Mutating a nanobody against archaeal SRP19

A loop lysine stands out at this site on the archaeal signal recognition particle 19 kDa protein (SRP19). It offers a binder both a charged tip for polar partners and a hydrocarbon stem for nonpolar ones.

The target sequence is: MPDKSKIVIWPIYFDAARSRDEGRMVSREYAINEPNLDMIITASIKSGLKPEIEREKKHPKTWHKPEAAGRILVAKKGSKSATLKKIAGSLKMKYKKQATGKRG

The starting nanobody, numbered sequentially along its chain, is: QVQLVESGGGLVQAGGSLRLSCAASGFTVSSYQMHWYRQAPGKEREWVAAIMAGDGSTHYADSVKGRFTISRDNAKNTVYLQMNSLKPEDTAVYYCNVVDYRGGRYYADYWGQGTQVTVSS

Predicted starting complex, target first:
Amino acid sequence: MPDKSKIVIWPIYFDAARSRDEGRMVSREYAINEPNLDMIITASIKSGLKPEIEREKKHPKTWHKPEAAGRILVAKKGSKSATLKKIAGSLKMKYKKQATGKRG
Amino acid sequence: QVQLVESGGGLVQAGGSLRLSCAASGFTVSSYQMHWYRQAPGKEREWVAAIMAGDGSTHYADSVKGRFTISRDNAKNTVYLQMNSLKPEDTAVYYCNVVDYRGGRYYADYWGQGTQVTVSS
């Protein structure tokens, strides 16, 4: 069993195309299109986190989508929400389109 | 107990290649997350590449993806950074890093002393 002091993070937590009932855990402002595991791993490392990777794990809401498989575990040092926002900020900087920002 | 010794740095022309080595003692490299970082003069240390514990999956910063490869040799207890298509912007001191993960918790990072890479234009 993993240490319960760790939090589990799935790529669908950041998926702009999903409702919260479908597994998104950040506001759409912080979500991105088509998040995958490698994006989340890289973003977590850039955010100063030390992720453990579980590529074979499948989320109940995405088990039939192989491209959505896998999760990371990071040490819980604050709230899960704060950790998700930190990762989402890194993802948003790199992957979120700037269309609305350019129109002002 | 934990010791990381980087080597393989040097002066190289743009477009050239270098292979950095990080010889580890006091732990088994395959059991821990290992990273390369770099620090250019006047800049903050930046992450370059990671090789994860267990399955050895690899991850890269965007600035080096496709040009650099992190790997490990478990028999020699050594981690490598193969650097191809080098650019002057890659000039930096390169540091090996291990993440100390015991009993399901992160405790500390350990760092080597670094090896200088200089890429001339």

All structures here are modeled, and every binding outcome is a prediction drawn from them, not a measurement.

The lysine is target Lys50. At the start, binder Tyr37 hydrogen-bonds to it, Asp109 forms a salt bridge with it, and Val99 and Tyr106 rest against it. Nearby, binder His35, Trp47 and His59 cover a target helix along residues Asp38 to Lys46. Every mutation below is in the binder, and each candidate is built from, and compared with, the best design so far.

The first candidate, His59→Phe in CDR2, is predicted to outperform the starting design. Both rings lie against target Asp38 and Ile41, but phenylalanine is larger and less polar, which probably suits the isoleucine better. Elsewhere, binder Asn97 gains a hydrogen bond to target Lys50, and binder Met52 loses touch with target Pro51. Phe59 is carried forward.

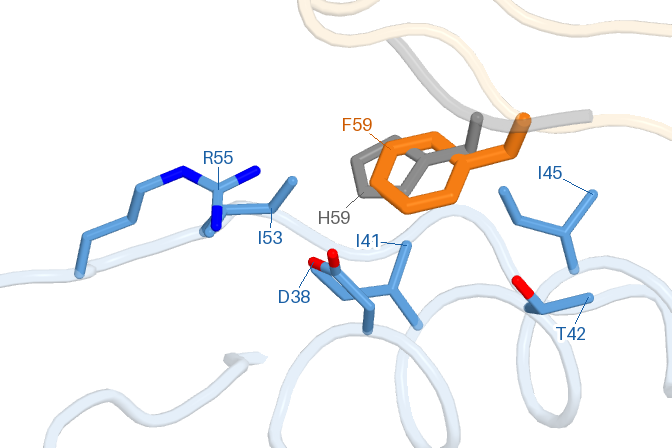
His59→Phe near target Asp38 and Ile41, with the old side chain gray, the new one orange and target residues blue. Dashes in these pictures mark polar contacts in a single prediction; the text goes by what most predictions agree on, which may be fewer bonds.

The binder with Phe59→Ala is predicted to fall far short of the best design so far. It cannot be placed reliably on the target. A methyl group presumably cannot fill the space that the ring occupies against the helix, so Phe59 stays.

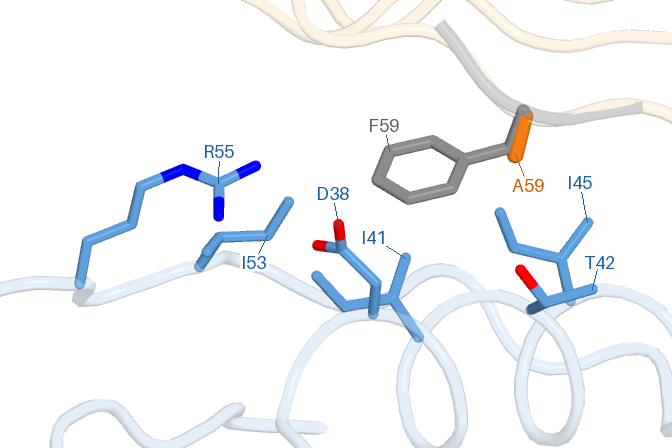
Phe59→Ala near target Asp38, Ile41 and Ile45.

With Gln33→Glu in CDR1, much predicted affinity is lost. Glutamine hydrogen-bonds to the backbone of target Pro51, whereas the variant has no dependable binding arrangement. Glutamate has nearly the same shape but cannot donate a hydrogen bond to a backbone carbonyl, a likely cause.

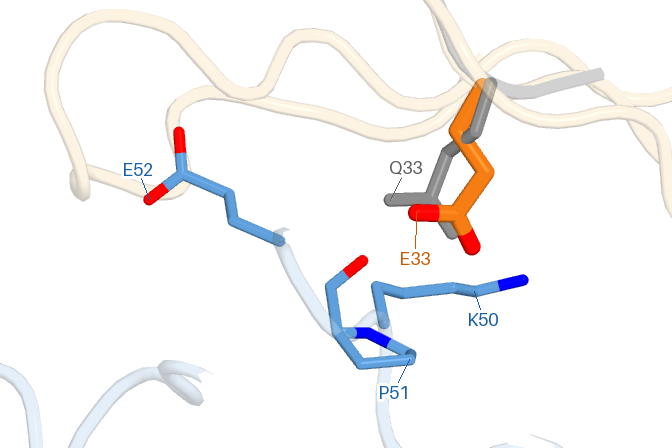
Gln33→Glu beside target Lys50, Pro51 and Glu52.

The expected effect of Tyr101→Phe/Tyr106→Pro in CDR3 is much weaker binding. Position 101 still leans on target Glu52, while position 106 goes from grazing target Lys50 and Lys77 to no lasting contact. Such small changes hardly explain the drop, though proline may restrict the loop unfavorably.

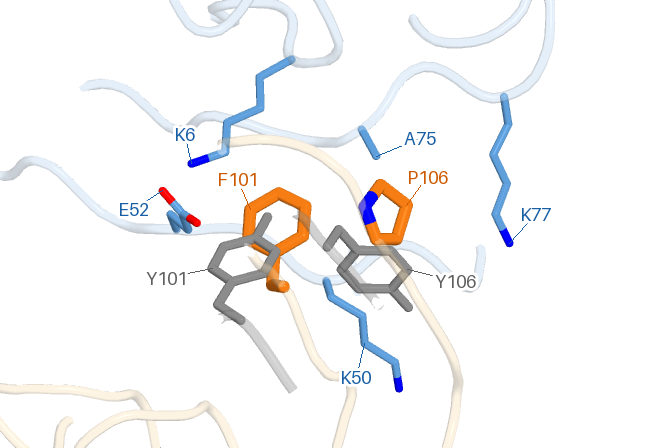
Tyr101→Phe/Tyr106→Pro with target Lys50, Glu52 and Lys77.

For Tyr106→Arg, the prediction is greatly weakened binding. No trustworthy complex emerges. The tyrosine sits at the edge of target Lys50 and Lys77, where an added positive charge may be repelled.

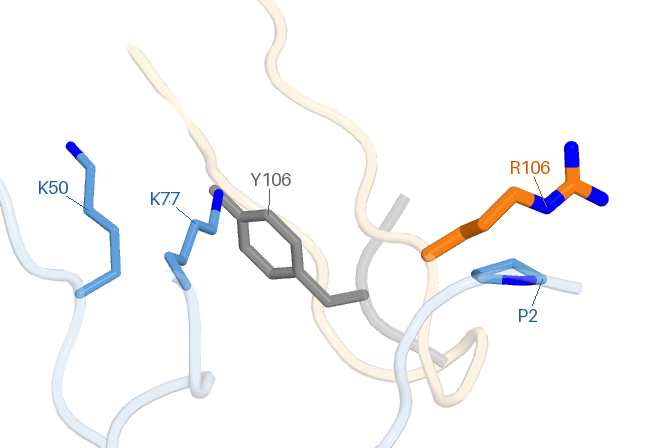
Tyr106→Arg with target Pro2, Lys50 and Lys77.

The Arg102→Gly/Tyr106→Pro variant's modeled binding roughly parallels that of the best design so far. Neither residue at 102 holds onto the target, but Pro106 now settles against target Lys6 and Ala75. Binder Tyr101 adds contact with target Pro51 and a hydrogen bond to the Glu52 backbone, and binder Tyr107 reaches target Lys50. Extra contacts need not bring a net gain, and the pair is not kept.

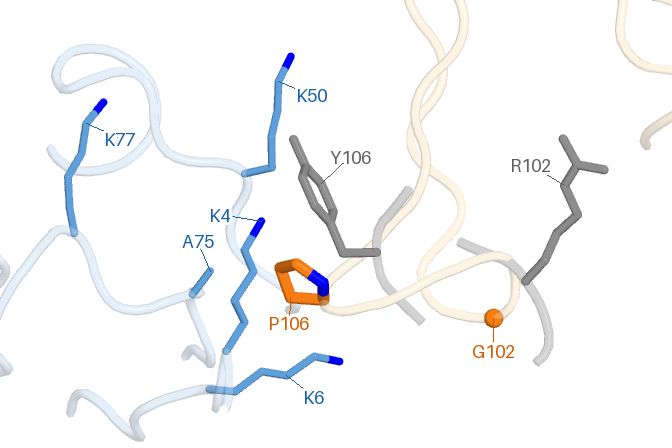
Arg102→Gly/Tyr106→Pro with target Lys6, Lys50 and Ala75.

The binder with Tyr101→Phe/Arg102→Gly is predicted to outbind the best design so far. Where Tyr101 meets only target Glu52, Phe101 spreads across Lys50, Pro51 and Glu52, and binder Tyr107 also comes to rest on Lys50. Gly102 makes no lasting contact, but its flexibility may help the rings settle. Neither mutation can be credited alone, and both are carried forward.

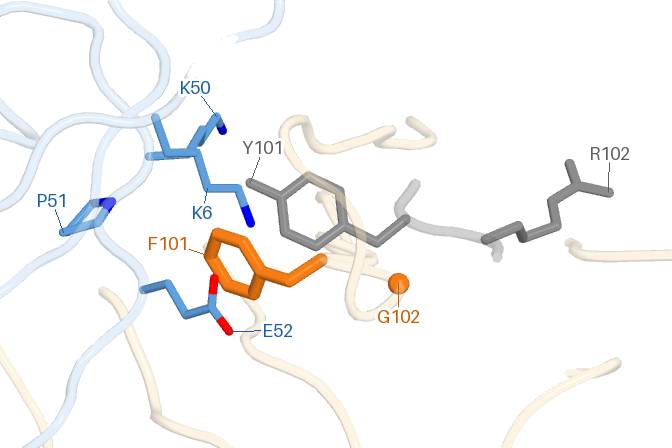
Tyr101→Phe/Arg102→Gly with target Lys50, Pro51 and Glu52.

As a result of Asp55→Tyr/Tyr106→Pro, computed affinity drops sharply. The candidate finds no convincing fit. Tyrosine cannot keep the salt bridge that CDR2's Asp55 now makes with target Arg55, and proline replaces a ring that brushes target Lys6, so either could be responsible.

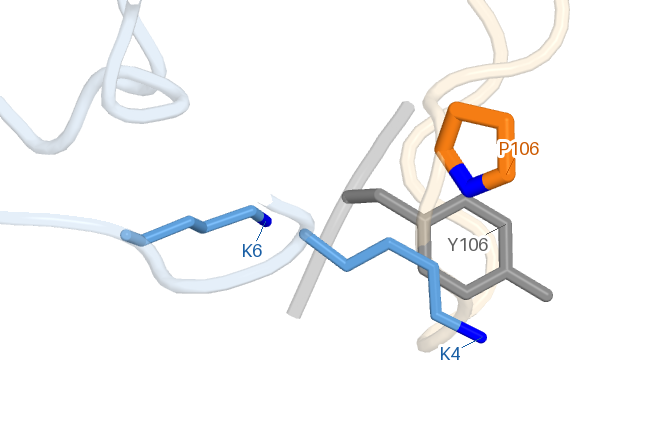
Tyr106→Pro with target Lys4 and Lys6.

Gln33→Met/Asp109→Ser is expected to make binding much weaker. The binder's placement becomes uncertain. Methionine cannot reproduce the hydrogen bond to target Pro51, and serine lacks the charge for a salt bridge with target Lys50, so the pair plausibly strips away polar anchors.

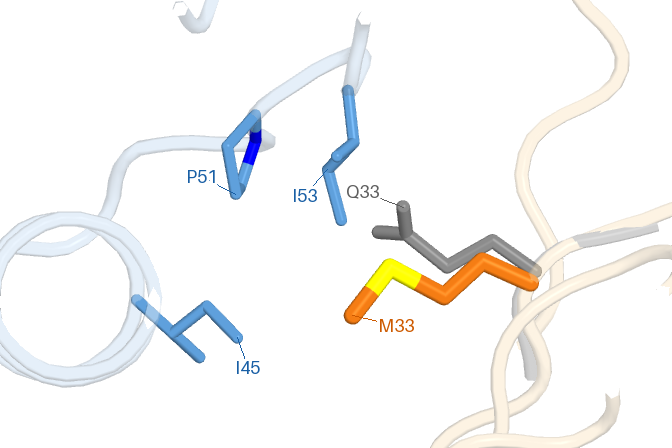
Gln33→Met with target Ile45, Pro51 and Ile53.

For Asp100→Met/Tyr106→Pro, the computed verdict is a large loss. Position 100 has no stable target partner before or after, and position 106 gives up its light touch on target Lys6. Binder Gln33 and His35 pick up contacts with target Lys50, but binder Phe101 leaves Lys50 and Pro51, apparently a poor trade.

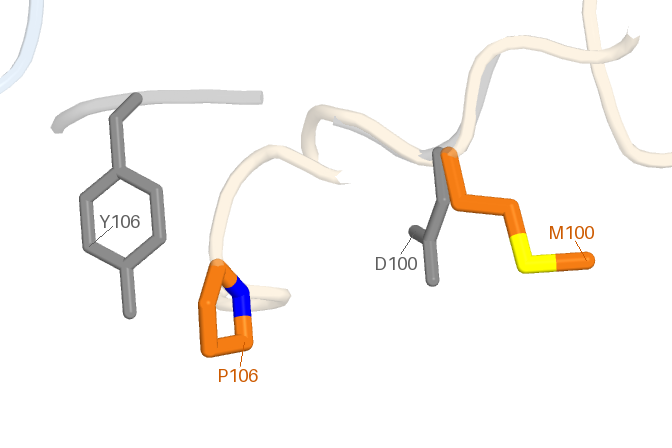
Asp100→Met/Tyr106→Pro, with no target residue near enough to draw.

The Phe101→Gln/Tyr106→Met variant's predicted binding lags far behind the best design so far. Neither new side chain engages the target, and the binder shifts. Target Lys50 loses its hydrogen bonds from binder Tyr37 and Asn97 and its contact with Tyr107, which suggests that its partners depend on how CDR3 is seated.

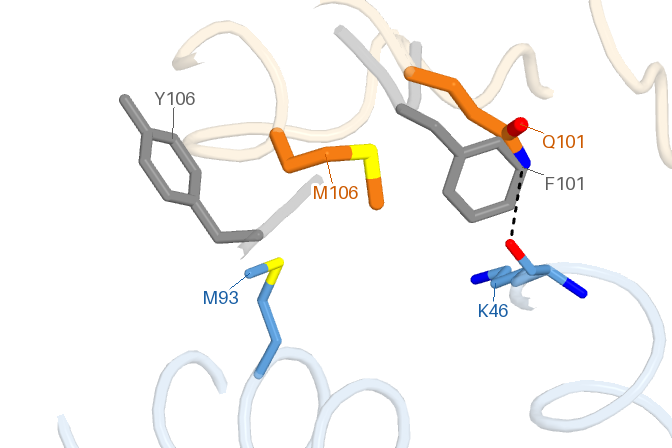
Phe101→Gln/Tyr106→Met with target Lys46 and Met93.

The binder with Tyr106→Pro alone is predicted to underperform by a wide margin. It yields no reliable complex. Since the tyrosine only skims target Lys6, the cost more likely comes from proline's constraint on this version of the loop than from lost contact.

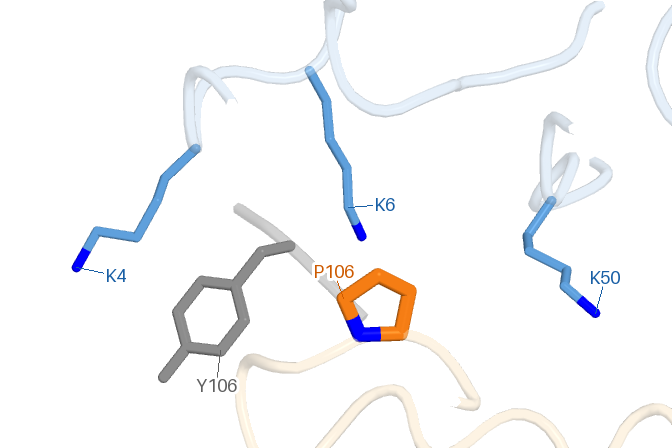
Tyr106→Pro with target Lys4, Lys6 and Lys50.

As a result of Gly103→Asn/Tyr106→Pro, predicted affinity is gained. Pro106 nestles against target Lys6 and Ala75, replacing the tyrosine's glancing contact, while position 103 has no steady partner in either form. This candidate differs from the previous one only by Asn103, so that residue makes the proline useful here, perhaps by favoring a loop shape that presents it to the target. Both mutations are carried forward.

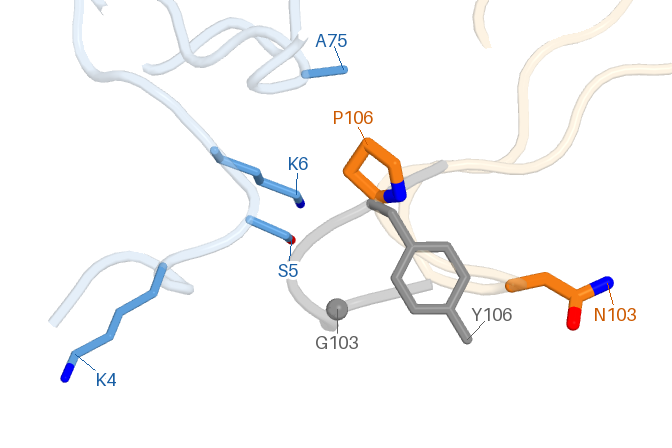
Gly103→Asn/Tyr106→Pro with target Ser5, Lys6 and Ala75.

The expected effect of Asp55→Ser/Pro106→Tyr is far weaker binding. Ser55 loses the salt bridge to target Arg55, Tyr106 fails to take over proline's place on target Lys6 and Ala75, and the binder moves. Either loss could account for the result.

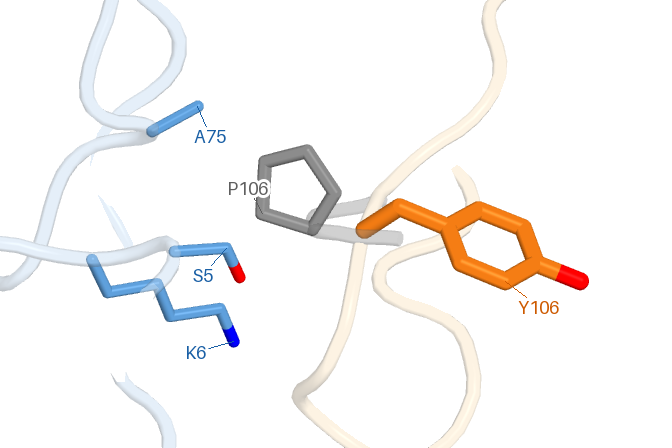
Pro106→Tyr with target Ser5, Lys6 and Ala75.

For Phe59→Arg/Arg105→His, the prediction is severely weakened binding. No bound position can be assigned with confidence. Arg105 has only marginal contact with target Ser5, so suspicion falls more on position 59, where a charge replaces the ring against target Asp38 and Ile41, though the effects are not separated.

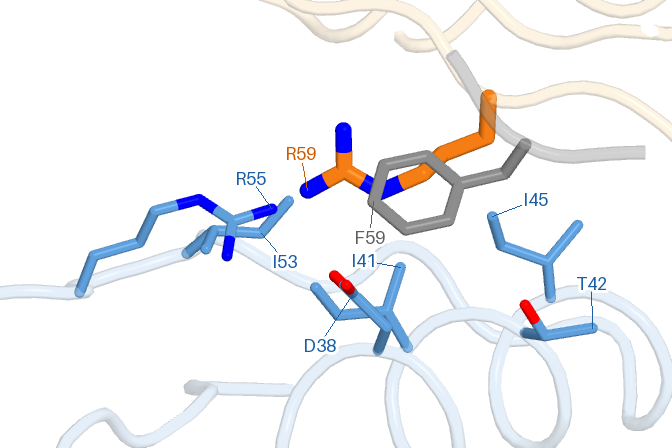
Phe59→Arg with target Asp38, Ile41 and Arg55.

The Phe101→Met variant's modeled binding falls well below that of the best design so far. Its fit to the target is unresolved. Methionine is also nonpolar, so covering target Lys50, Pro51 and Glu52 seems to call for a flat, rigid ring as well as hydrophobicity.

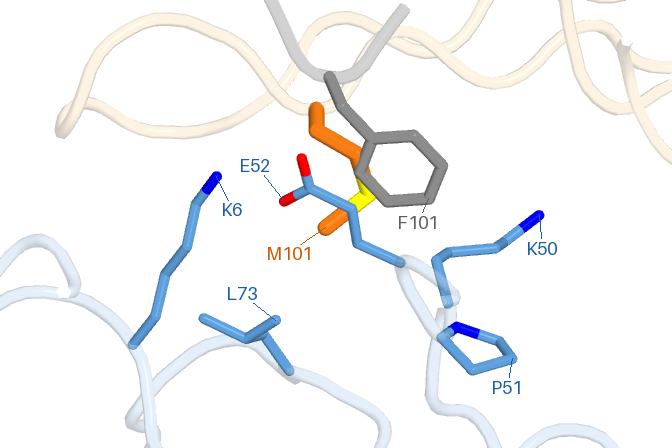
Phe101→Met with target Lys50, Pro51 and Glu52.

The binder with Val99→Asp/Phe101→Tyr is predicted to do far worse than the best design so far. It has no credible docked arrangement. Aspartate might look like a good partner for target Lys50, but it removes valine's nonpolar contact and may bury a charge. The hydroxyl restored at 101 could also disturb the ring's fit.

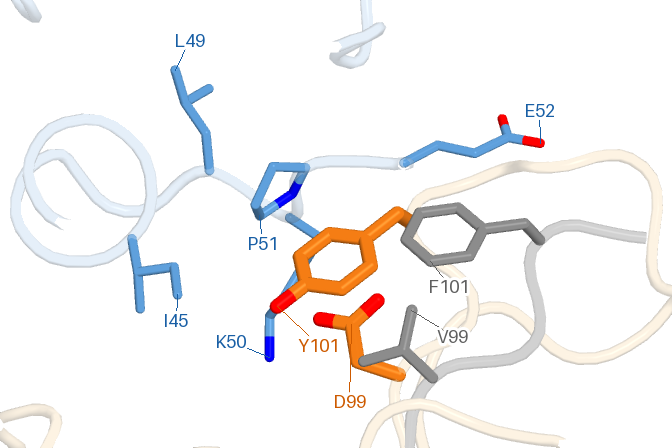
Val99→Asp/Phe101→Tyr with target Lys50, Pro51 and Glu52.

With Arg105→Leu/Pro106→Glu, a great deal of computed affinity is lost. Neither replacement keeps a hold on the target. Losing proline's contact with target Lys6 and Ala75, along with its rigidity, probably matters more than losing arginine's faint touch on target Ser5.

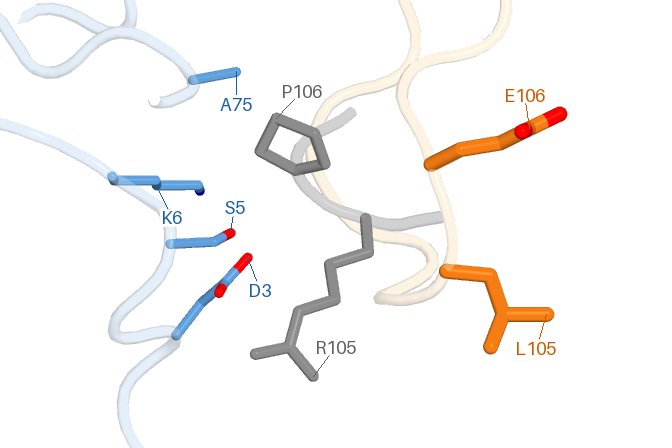
Arg105→Leu/Pro106→Glu with target Ser5, Lys6 and Ala75.

Tyr107→Phe is expected to make binding much weaker. Without its hydroxyl, the ring no longer rests on target Lys50, and binder Pro106 slips off target Ala75. The hydroxyl may help organize the loop, but the contacts do not show how.

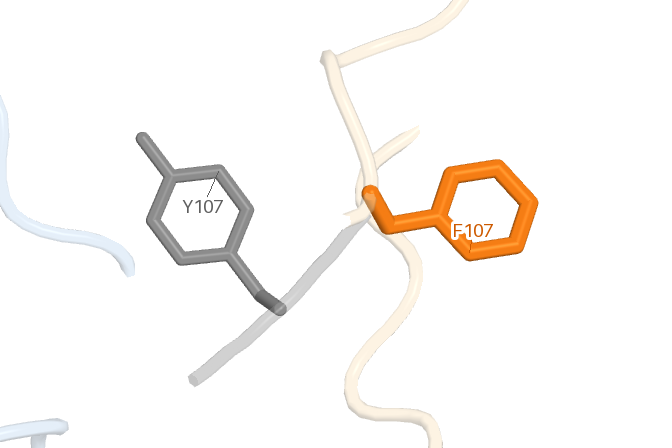
Tyr107→Phe, with no target residue near enough to draw.

The best design overall carries His59→Phe/Tyr101→Phe/Arg102→Gly/Gly103→Asn/Tyr106→Pro. It is predicted to bind far better than the starting nanobody, and its interface is modeled with confidence.

Its sequence is: QVQLVESGGGLVQAGGSLRLSCAASGFTVSSYQMHWYRQAPGKEREWVAAIMAGDGSTFYADSVKGRFTISRDNAKNTVYLQMNSLKPEDTAVYYCNVVDFGNGRPYADYWGQGTQVTVSS

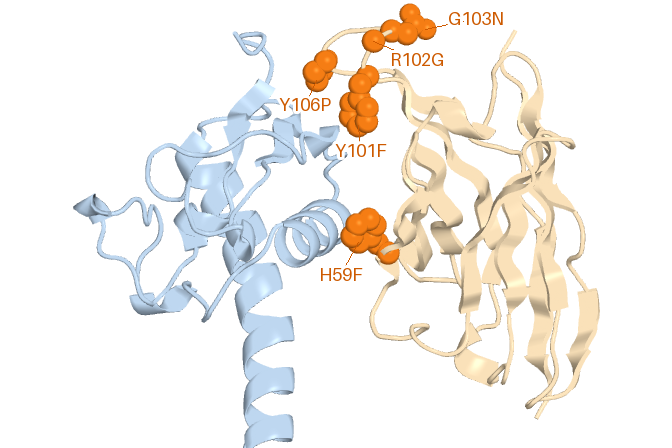
The whole final complex, with the target pale blue, the binder pale orange and the side chains that differ from the start as orange spheres.

The predictions favor a binder that serves both parts of target Lys50, with Tyr37, Asn97 and acidic Asp109 as polar partners, and Val99, Phe101 and Tyr107 packed around it. They favor a hydrogen-bond donor at binder position 33 for the backbone of target Pro51, and a nonpolar ring at 59 that joins binder His35 and Trp47 on the helix. Acidic side chains at binder positions 55 and 62 pair with target Arg55 and Lys94, although neither is tested alone.

In CDR3, the predictions favor Phe101, Gly102, Asn103 and Pro106 as a set, with the proline seated on target Lys6 and Ala75. They argue against adding that proline without its supporting neighbors, shrinking position 59, putting a flexible chain at 101 or removing the hydroxyl at 107. New charges at 33, 59, 99 or 106 also appear only in candidates predicted to bind much more weakly, even where an opposite charge lies nearby on the target.